Sequence changes in a nanobody designed against a phenylalanine–tRNA ligase domain

The starting design is a 118-residue nanobody (VHH) that sits with all three complementarity-determining regions (CDRs) and part of its framework against the target, the tRNA-binding domain of the phenylalanine–tRNA ligase beta subunit from Mycoplasmoides gallisepticum. All structures and outcomes here are computed predictions, untested by experiment.

Target sequence: FSMIDYLIIGKIFTIKKHPHAEKLNICSIQISDNKFINIISDSPNLFDQTKVLNKYVIVAMEGAELPNGITVINRDIRGMNSSGLLCSYADLNPQSSEYLSEYDSKNIIILDKANLGDTEVY

Starting design: EVQLVESGGGLVQAGGSLRLSCAASGFDYNALIDGWYRQAPGKQRVVVASIFVGGKTMYPDSVKGRFTISRDNAKNTVYLQMNSLKPEDTAVYYCAKLRLPPRFRFHWGQGTQVTVSS

Predicted starting complex, target first:
């Protein structure tokens, strides 16, 4: 259905290395005061936890259809469940690959200030 | 409904400068991406500047160093400063906004003509 209802501001609570894949991290993402989801990501900036823990991210939940054509599905990745996608600039920009660096296209967007659980601006 | 109105286009001599403005109206005060695009006759519309929700800016090599995007959130306005203009910069310039929910899509302005004479 509509991807518009599936984007949310979340906060990175914990990051753990995936037990079966050295390039994957299991992220516990807070999406409301009492709700957390796990998202598995290969984004390189997740390995510097001092720069990303307790920072805000854009979460695409299952069913989101991103501007780059990707549809987000919940799935098992190397034996661990992932309940969404942490968005990069490339995920959100339909013409991003022409002018984004490889680093910026692979790394998730990190926001220093946001409101947890935001889905819209009035 | 978000509506975008570009202004500031016109005729300018090569080497000159122009500043484009994109005023947004409606209830959308935040965007994931604000951008400037251009379309020359017979060509596809292409990006010339982006500013992302975190403030990061991006430019293709063809305009890097000459064009600067900025945003004034209090005025709900996005600007494109174009310096050292060349005839190949001649195009209709559009602003675009990708906003957060409930509508995850680009909103486009009507365009403003920029003509750079030699």

Numbering is sequential along each chain and follows no antibody scheme. Binder Leu32, Ile33 and Leu98 gather around target Leu92, a helical residue, and Leu32 also reaches target Ile58. In CDR2, Phe52 and Lys56 lie against target Tyr89, Val53 against target Leu111, and Met58 against target Tyr99 and Leu100, while Lys56 forms a salt bridge with target Asp104. In CDR3, Pro101 meets target Thr119, and Phe104 meets target Ile4 and Leu7. Framework Arg45 and Val47 hydrogen-bond through their backbones to target Gln95. Each step alters the working design, meaning the best so far, and is compared with it.

1. The predicted outcome of p.Asp28Thr is no real change in binding. Asp28, in CDR1, only grazes target Tyr122, and threonine finds no lasting partner. The binder shifts, bringing its Phe104 against target Glu65 and its Leu32 away from target Ile58. The charge at this peripheral position seems to matter little, and the change is not kept.

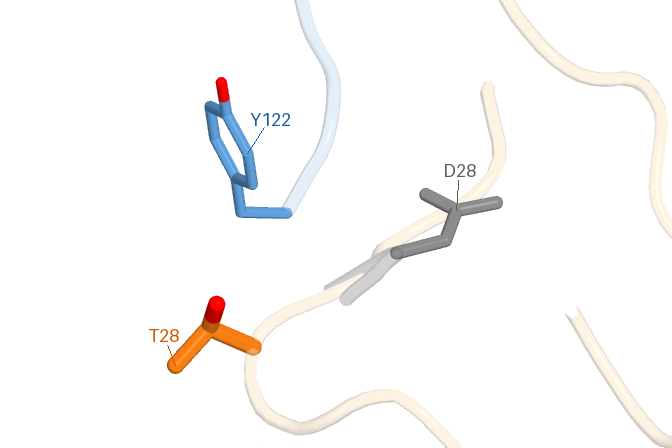
The p.Asp28Thr site with the old binder overlaid on the new pose, showing the old side chain in gray, the new one in orange and target Tyr122 in blue. Only one of the repeated predictions is pictured each time, with dashes for its possible hydrogen bonds; the text goes by what most predictions agree on, which may be fewer bonds.

2. Carrying p.Arg103Val, the modelled complex appears less stable than with the working design. Arg103, in CDR3, has no persistent target contact, and the variant cannot be placed reliably, so contacts do not explain the loss. Arginine stays.

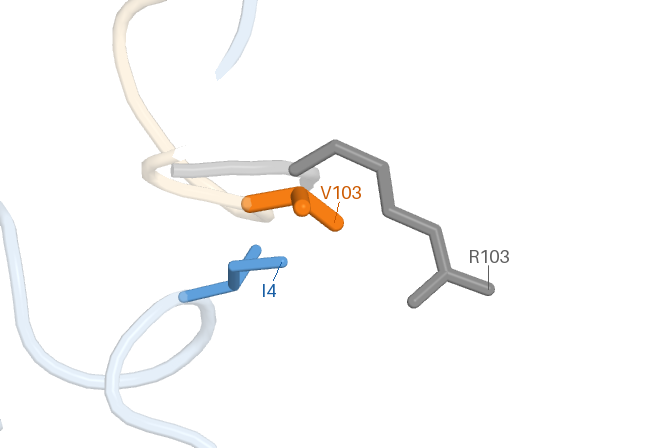
The p.Arg103Val site and target Ile4, with the variant overlaid on the earlier pose.

3. With p.Tyr29Ser/p.Pro102Arg on the binder, predicted affinity increases greatly. CDR1 position 29 has no stable partner before or after. In CDR3, Pro102 only brushes target Glu120, whereas Arg102 rests on target Tyr6. The binder repositions, bringing its Val53, Phe104 and Phe106 against target Val121, Glu65 and Pro67, respectively, while giving up the Lys56 salt bridge and the contact of Leu32 with target Ile58. Removing a rigid proline or a bulky ring may allow a better seating, but their effects cannot be separated. Both changes enter the working design.

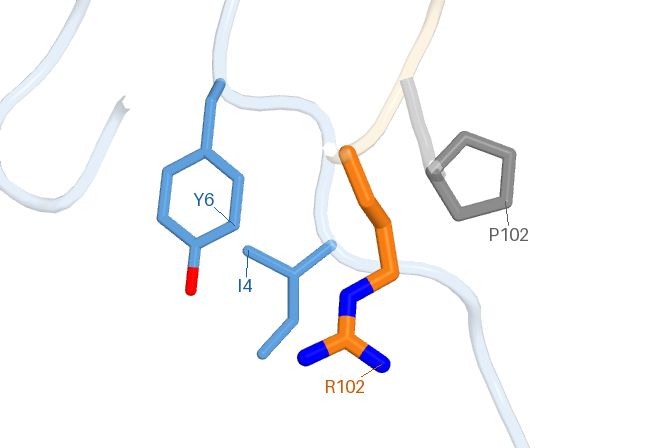
The p.Pro102Arg site with target Ile4 and Tyr6, the old binder overlaid on the new pose.

4. The outcome of p.Asp28Thr/p.Gly54Asp/p.Phe106Tyr is a predicted gain in binding. Where Gly54 in CDR2 hardly reaches target Tyr122, Asp54 hydrogen-bonds to target Tyr89 and lies against it and target Ile109. Tyr106 in CDR3 keeps the contact with target Pro67 and adds a hydrogen bond to the backbone of target Leu92. Thr28 skims target Glu120 and Tyr122, while binder Ser29 now contacts both and hydrogen-bonds to Glu120. Since p.Asp28Thr was neutral alone, the new polar groups at 54 and 106 are the likelier contributors. All three changes are kept.

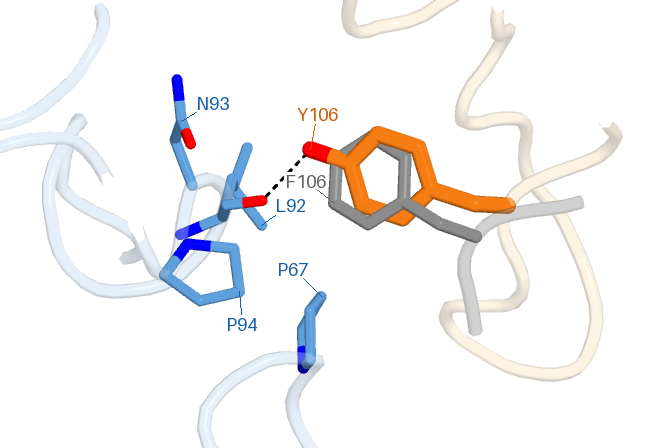
The p.Phe106Tyr site with target Pro67, Leu92, Asn93 and Pro94.

5. Carrying p.Phe52Met/p.Tyr59Met, the complex is predicted to be less stable. In CDR2, Phe52 spans target Tyr89 and Asn93, but Met52 reaches only Tyr89. Either residue at 59 just grazes target Tyr99. Binder Leu98 leaves target Pro67, and new contacts from binder Asn30, Leu32 and Leu100 do not compensate. A flat ring at 52 may cover this surface better than a flexible chain. Neither change is kept.

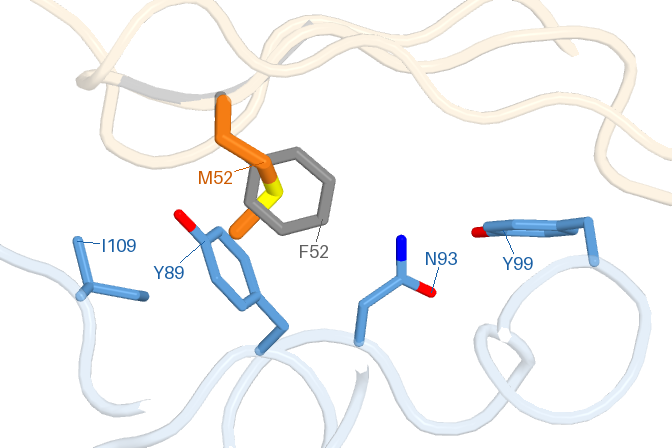
The p.Phe52Met site with target Tyr89, Asn93, Tyr99 and Ile109.

6. With p.Thr28Tyr/p.Leu98Phe, computed affinity decreases. Tyr28 loses the faint contacts of threonine. In CDR3, Phe98 retains target Pro67 but exchanges target Leu92 for Leu7. Binder Ser29 also loses its hydrogen bond to target Glu120, and binder Pro101 leaves target Thr119. Leucine may fit beside target Leu92 better than a rigid ring does, although either change could be responsible. The working design stands.

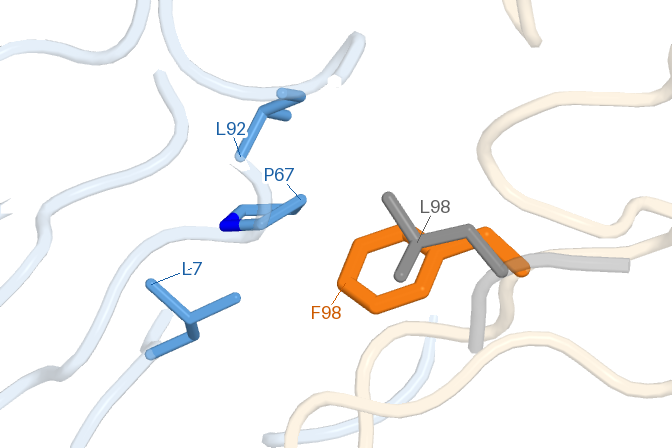
The p.Leu98Phe site with target Leu7, Pro67 and Leu92.

7. The expected outcome of p.Pro101Leu/p.Phe104Ile, both in CDR3, is essentially unchanged binding. Position 101 moves from target Thr119 to Glu120. Ile104 keeps target Leu7, Leu66 and Pro67 but lacks the ring's contacts with target Ala60, Ala64, Glu65 and Leu92. Shedding these at no net cost suggests that the ring is dispensable. The changes are not adopted.

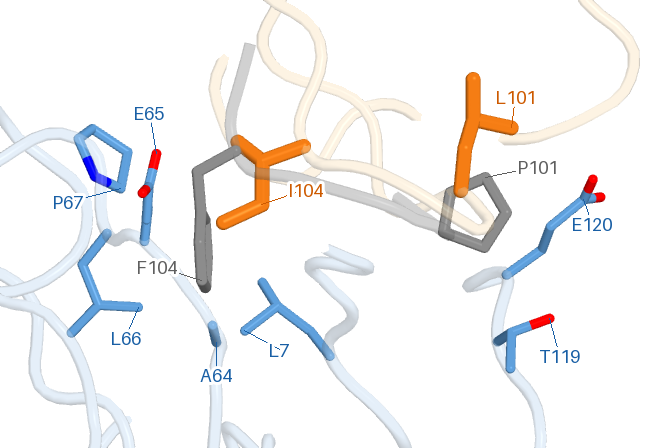
The p.Pro101Leu/p.Phe104Ile sites with target Leu7, Ala64 to Pro67, Thr119 and Glu120.

8. Carrying p.Phe104Trp/p.Tyr106Val, the modelled complex appears less stable. Trp104 hydrogen-bonds to the backbone of target Glu65 and stays on target Leu66 and Pro67, but loses nonpolar partners that include target Leu7 and Leu92. Val106, short and without a hydroxyl, keeps neither the contact with target Pro67 nor the bond to the Leu92 backbone. These losses plausibly outweigh the gains, and both changes are dropped.

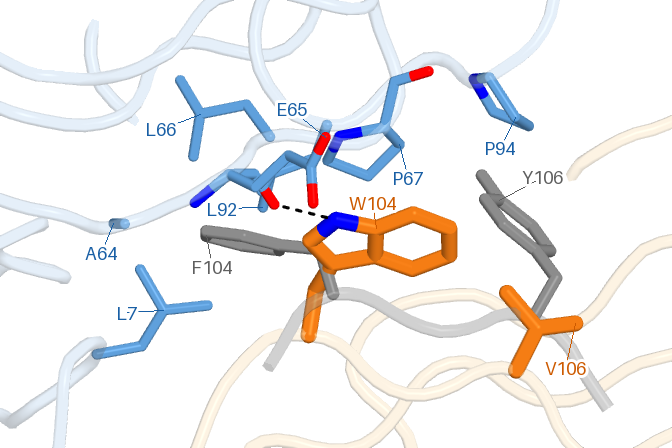
The p.Phe104Trp/p.Tyr106Val sites with target Leu7, Ala64 to Pro67, Leu92 and Pro94.

9. With p.Pro101Gly/p.Phe104Val, predicted affinity increases. Pro101 leans on target Thr119, whereas Gly101 forms backbone-to-backbone hydrogen bonds with target Tyr6 and Leu7. Glycine has the amide hydrogen that proline lacks and no side chain, which probably lets the main chains approach. Val104 still covers target Leu7 and Glu65 to Pro67. Binder Ser29 trades its contacts with target Glu120 and Tyr122 for backbone pairing with Val121, binder Ser50 bonds to target Asn93, and binder Leu32 regains target Ile58. Both changes are carried forward.

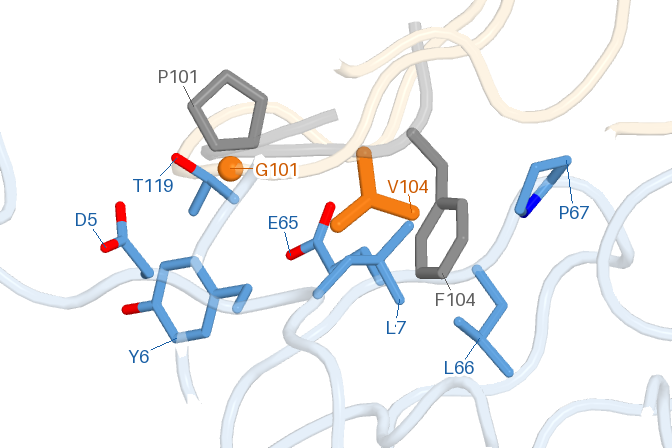
The p.Pro101Gly/p.Phe104Val sites with target Asp5 to Leu7, Glu65 to Pro67 and Thr119.

10. The outcome of p.Arg99Lys/p.Gly101Ala/p.Tyr106His, all in CDR3, is a large predicted loss of binding. Lys99 contacts target Tyr122 and bonds to its backbone, where arginine only brushed target Leu7. However, Ala101 loses the pairing with target Tyr6 and Leu7, and His106 holds neither target Pro67 nor Leu92. The binder shifts, and its Ser29 and Ser50 lose their hydrogen bonds. Even a methyl group may be too much at 101, though this step does not isolate it. None of the changes is kept.

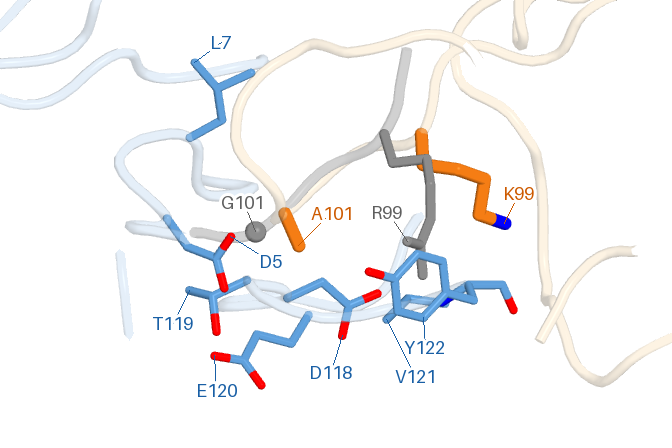
The p.Arg99Lys/p.Gly101Ala sites with target Asp5, Leu7 and Asp118 to Tyr122.

11. Carrying p.Leu32Phe/p.Leu98Phe, the computed complex appears much less stable. In CDR1, Leu32 touches target Ile58, and Phe32 extends further to target Leu92, Ile109 and Val121. Phe98, however, loses leucine's hold on target Pro67 and Leu92, and binder Ser29, Phe52 and Val53 part from target Val121, Asn93 and Leu111, respectively. The added rings may crowd this nonpolar patch and displace their neighbours. Both leucines stay.

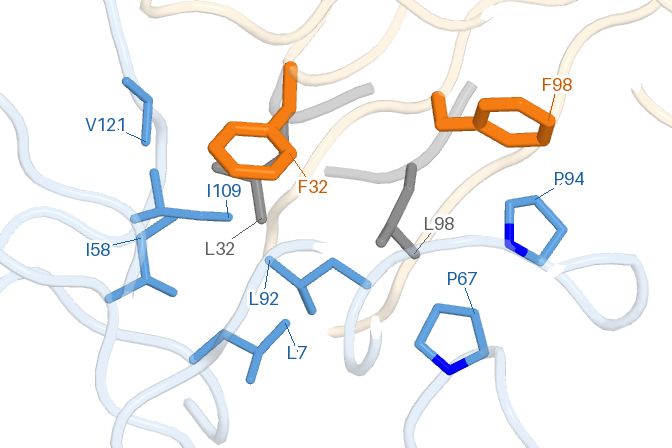
The p.Leu32Phe/p.Leu98Phe sites with target Ile58, Pro67, Leu92, Ile109 and Val121.

12. With p.Met58Tyr/p.Gly101Phe, expected affinity falls sharply. Tyr58 in CDR2 keeps methionine's contacts with target Tyr99 and Leu100 but loses target Tyr89. Phe101 rests on target Glu120 instead of pairing with target Tyr6 and Leu7, and the hydrogen bonds of binder Ser29 and Ser50 disappear again. The resemblance to step 10 points to the loss of glycine, without clearing Tyr58. The working design is unchanged.

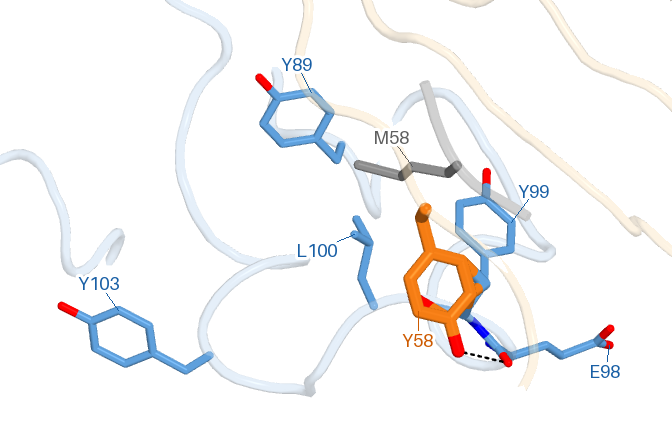
The p.Met58Tyr site with target Tyr89, Glu98, Tyr99, Leu100 and Tyr103.

13. The predicted outcome of p.Leu32Val/p.Ile33Ala/p.Met58Ile is a gain in binding. In CDR1, Val32 still touches target Ile58, while Ala33 gives up target Leu92. Binder Ile58 keeps target Tyr99 and Leu100 and exchanges target Tyr89 for Ser96. Binder Phe52 gains target Ile109 and binder Lys56 gains target Leu100, although other contacts lapse, including the bond from framework Arg45 to target Gln95. Smaller CDR1 side chains may let CDR2 settle more snugly. All three changes are kept.

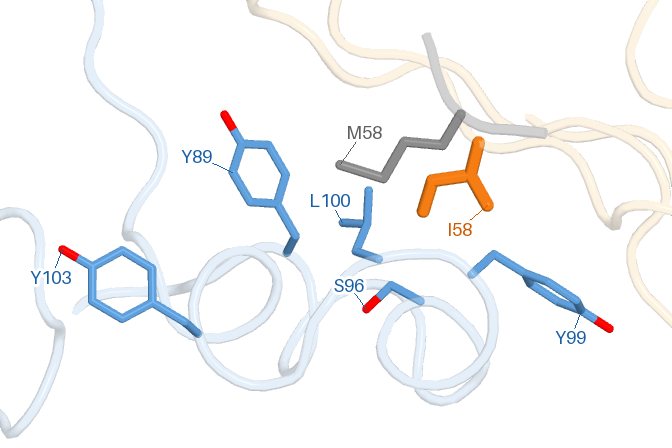
The p.Met58Ile site with target Tyr89, Ser96, Tyr99, Leu100 and Tyr103.

14. Carrying p.Val104Phe, the modelled complex appears less stable. The restored ring keeps target Leu7, Glu65 and Leu66, adds target Ala60, Pro67, Cys87 and Leu92, and loses target Tyr6. This lone change shows that valine is preferred in this setting despite its narrower reach, perhaps because it leaves CDR3 better seated against the target's N-terminal segment. Valine stays.

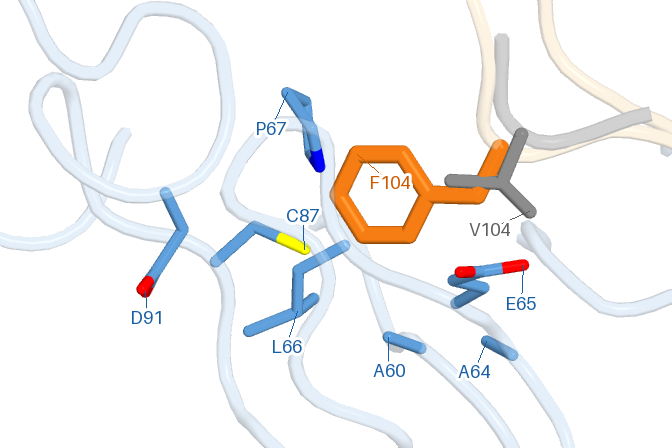
The p.Val104Phe site with target Ala60, Ala64 to Pro67, Cys87 and Asp91.

15. With p.Asp54Asn/p.Val104Phe, predicted affinity decreases greatly. Phe104 again reaches target Cys87 and Leu92 and leaves Tyr6. Asn54 keeps the hydrogen bond to target Tyr89 and adds one to the backbone of target Ile110, but no longer nestles against target Tyr89 and Ile109. Binder Ile58, Leu100 and Arg102 also shed contacts. The loss exceeds that of step 14, suggesting that aspartate's charge or fit matters beyond simply making a hydrogen bond. Neither change is kept.

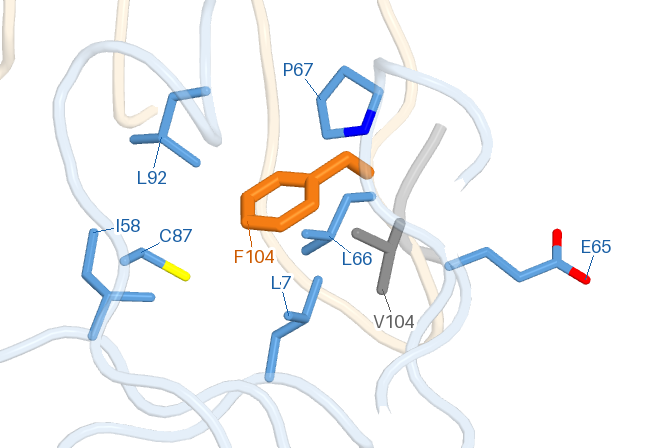
The p.Val104Phe site with target Leu7, Ile58, Glu65 to Pro67, Cys87 and Leu92.

16. The computed outcome of p.Ser29Lys/p.Asn30Gln, in CDR1, is no real change in binding. Lys29 lies against target Glu120 but forfeits serine's backbone pairing with target Val121. Gln30 reaches target Tyr122, where asparagine only skimmed target Thr119 and Glu120. Gains and losses appear to cancel, and the working design stands.

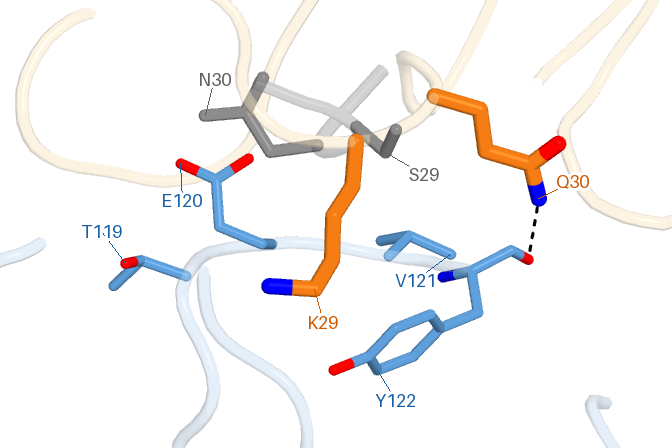
The p.Ser29Lys/p.Asn30Gln sites with target Thr119 to Tyr122.

17. Carrying p.Asn30Ile, the complex is predicted to be more stable. In place of asparagine's glancing contacts, Ile30 lies against target Val121 and Tyr122 and pairs its backbone with that of target Thr119. Binder Thr28 pairs likewise with target Val121, binder Val53 gains target Ile109, and binder Leu100 regains target Ile58. Isoleucine is nonpolar and favors an extended backbone, which probably helps align CDR1 along the target's C-terminal segment. The change is kept.

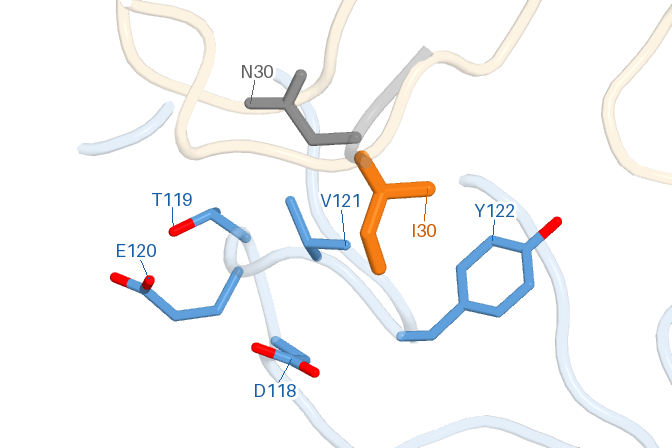
The p.Asn30Ile site with target Asp118 to Tyr122.

18. With p.Lys56Leu/p.Leu100Val/p.Gly101Met, predicted affinity drops steeply. Leu56 preserves lysine's contacts with target Tyr89 and Leu100. In CDR3, binder Leu100 spans target Leu7, Ile8, Ile9, Ile58 and Thr119, but the shorter valine reaches only Leu7. Met101 loses the pairing with target Tyr6 and Leu7, and binder Thr28, Tyr37 and Val47 lose hydrogen bonds. The CDR3 changes are the likelier causes, and none of the three is kept.

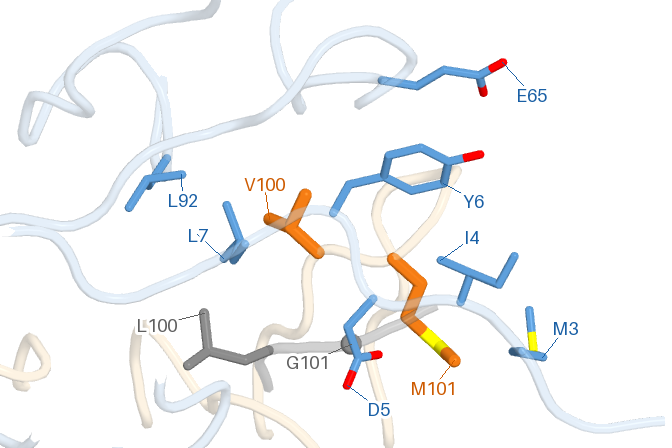
The p.Leu100Val/p.Gly101Met sites with target Met3 to Leu7, Glu65 and Leu92, the variant overlaid on the earlier pose.

The best design is that of step 17, which is predicted to bind far better than the starting design. It carries p.Asp28Thr/p.Tyr29Ser/p.Asn30Ile/p.Leu32Val/p.Ile33Ala in CDR1, p.Gly54Asp/p.Met58Ile in CDR2 and p.Pro101Gly/p.Pro102Arg/p.Phe104Val/p.Phe106Tyr in CDR3.

Final design: EVQLVESGGGLVQAGGSLRLSCAASGFTSIAVADGWYRQAPGKQRVVVASIFVDGKTIYPDSVKGRFTISRDNAKNTVYLQMNSLKPEDTAVYYCAKLRLGRRVRYHWGQGTQVTVSS

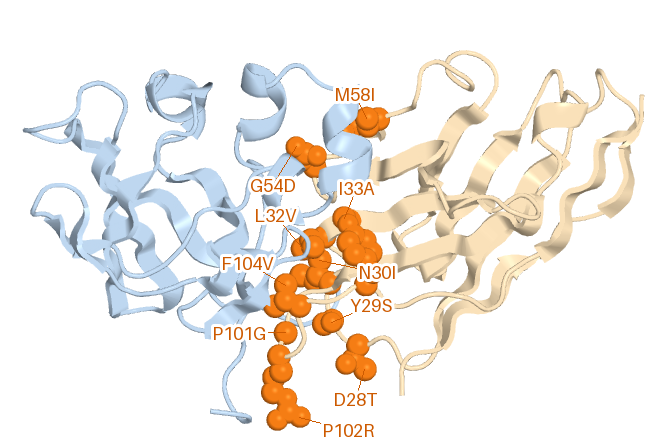
The whole final complex, with the target in pale blue, the binder in pale orange and side chains that differ from the start as orange spheres.

The predictions favor a binder that pairs its backbone with both ends of the target chain. At the N-terminal end, this calls for glycine at binder position 101 against target Tyr6 and Leu7, flanked by a leucine at 100 that reaches the nonpolar strand residues and an arginine at 102 along target Ser2, Met3 and Asp5. At the C-terminal end, binder Thr28 and Ile30 pair with target Val121 and Thr119, with a branched nonpolar side chain preferred at 30.

Between these anchors, the favored designs use modest aliphatic side chains: binder Val32 on target Ile58, Leu98 on target Leu92, and Val104 on target Tyr6, Leu7 and Leu66. Around the target's helical residues, they place an aromatic ring at 52 and an aspartate at 54 against target Tyr89, an isoleucine at 58 against target Ser96 and Leu100, and a tyrosine at 106 that covers target Pro67 and bonds to the Leu92 backbone. Binder Tyr37, Val47 and Ser50 add hydrogen bonds across target Asn93, Gln95 and Ser96.

The predictions disfavor restoring phenylalanine at 104 or placing valine at 103. Less certainly, because these changes come in combination, they disfavor replacing Gly101, adding rings at 32 or 98, shortening binder Leu100, neutralizing Asp54, and giving up Phe52 or Tyr106. On this target they tend to reward side chains that leave room for backbone pairing over bulkier ones that merely touch more residues.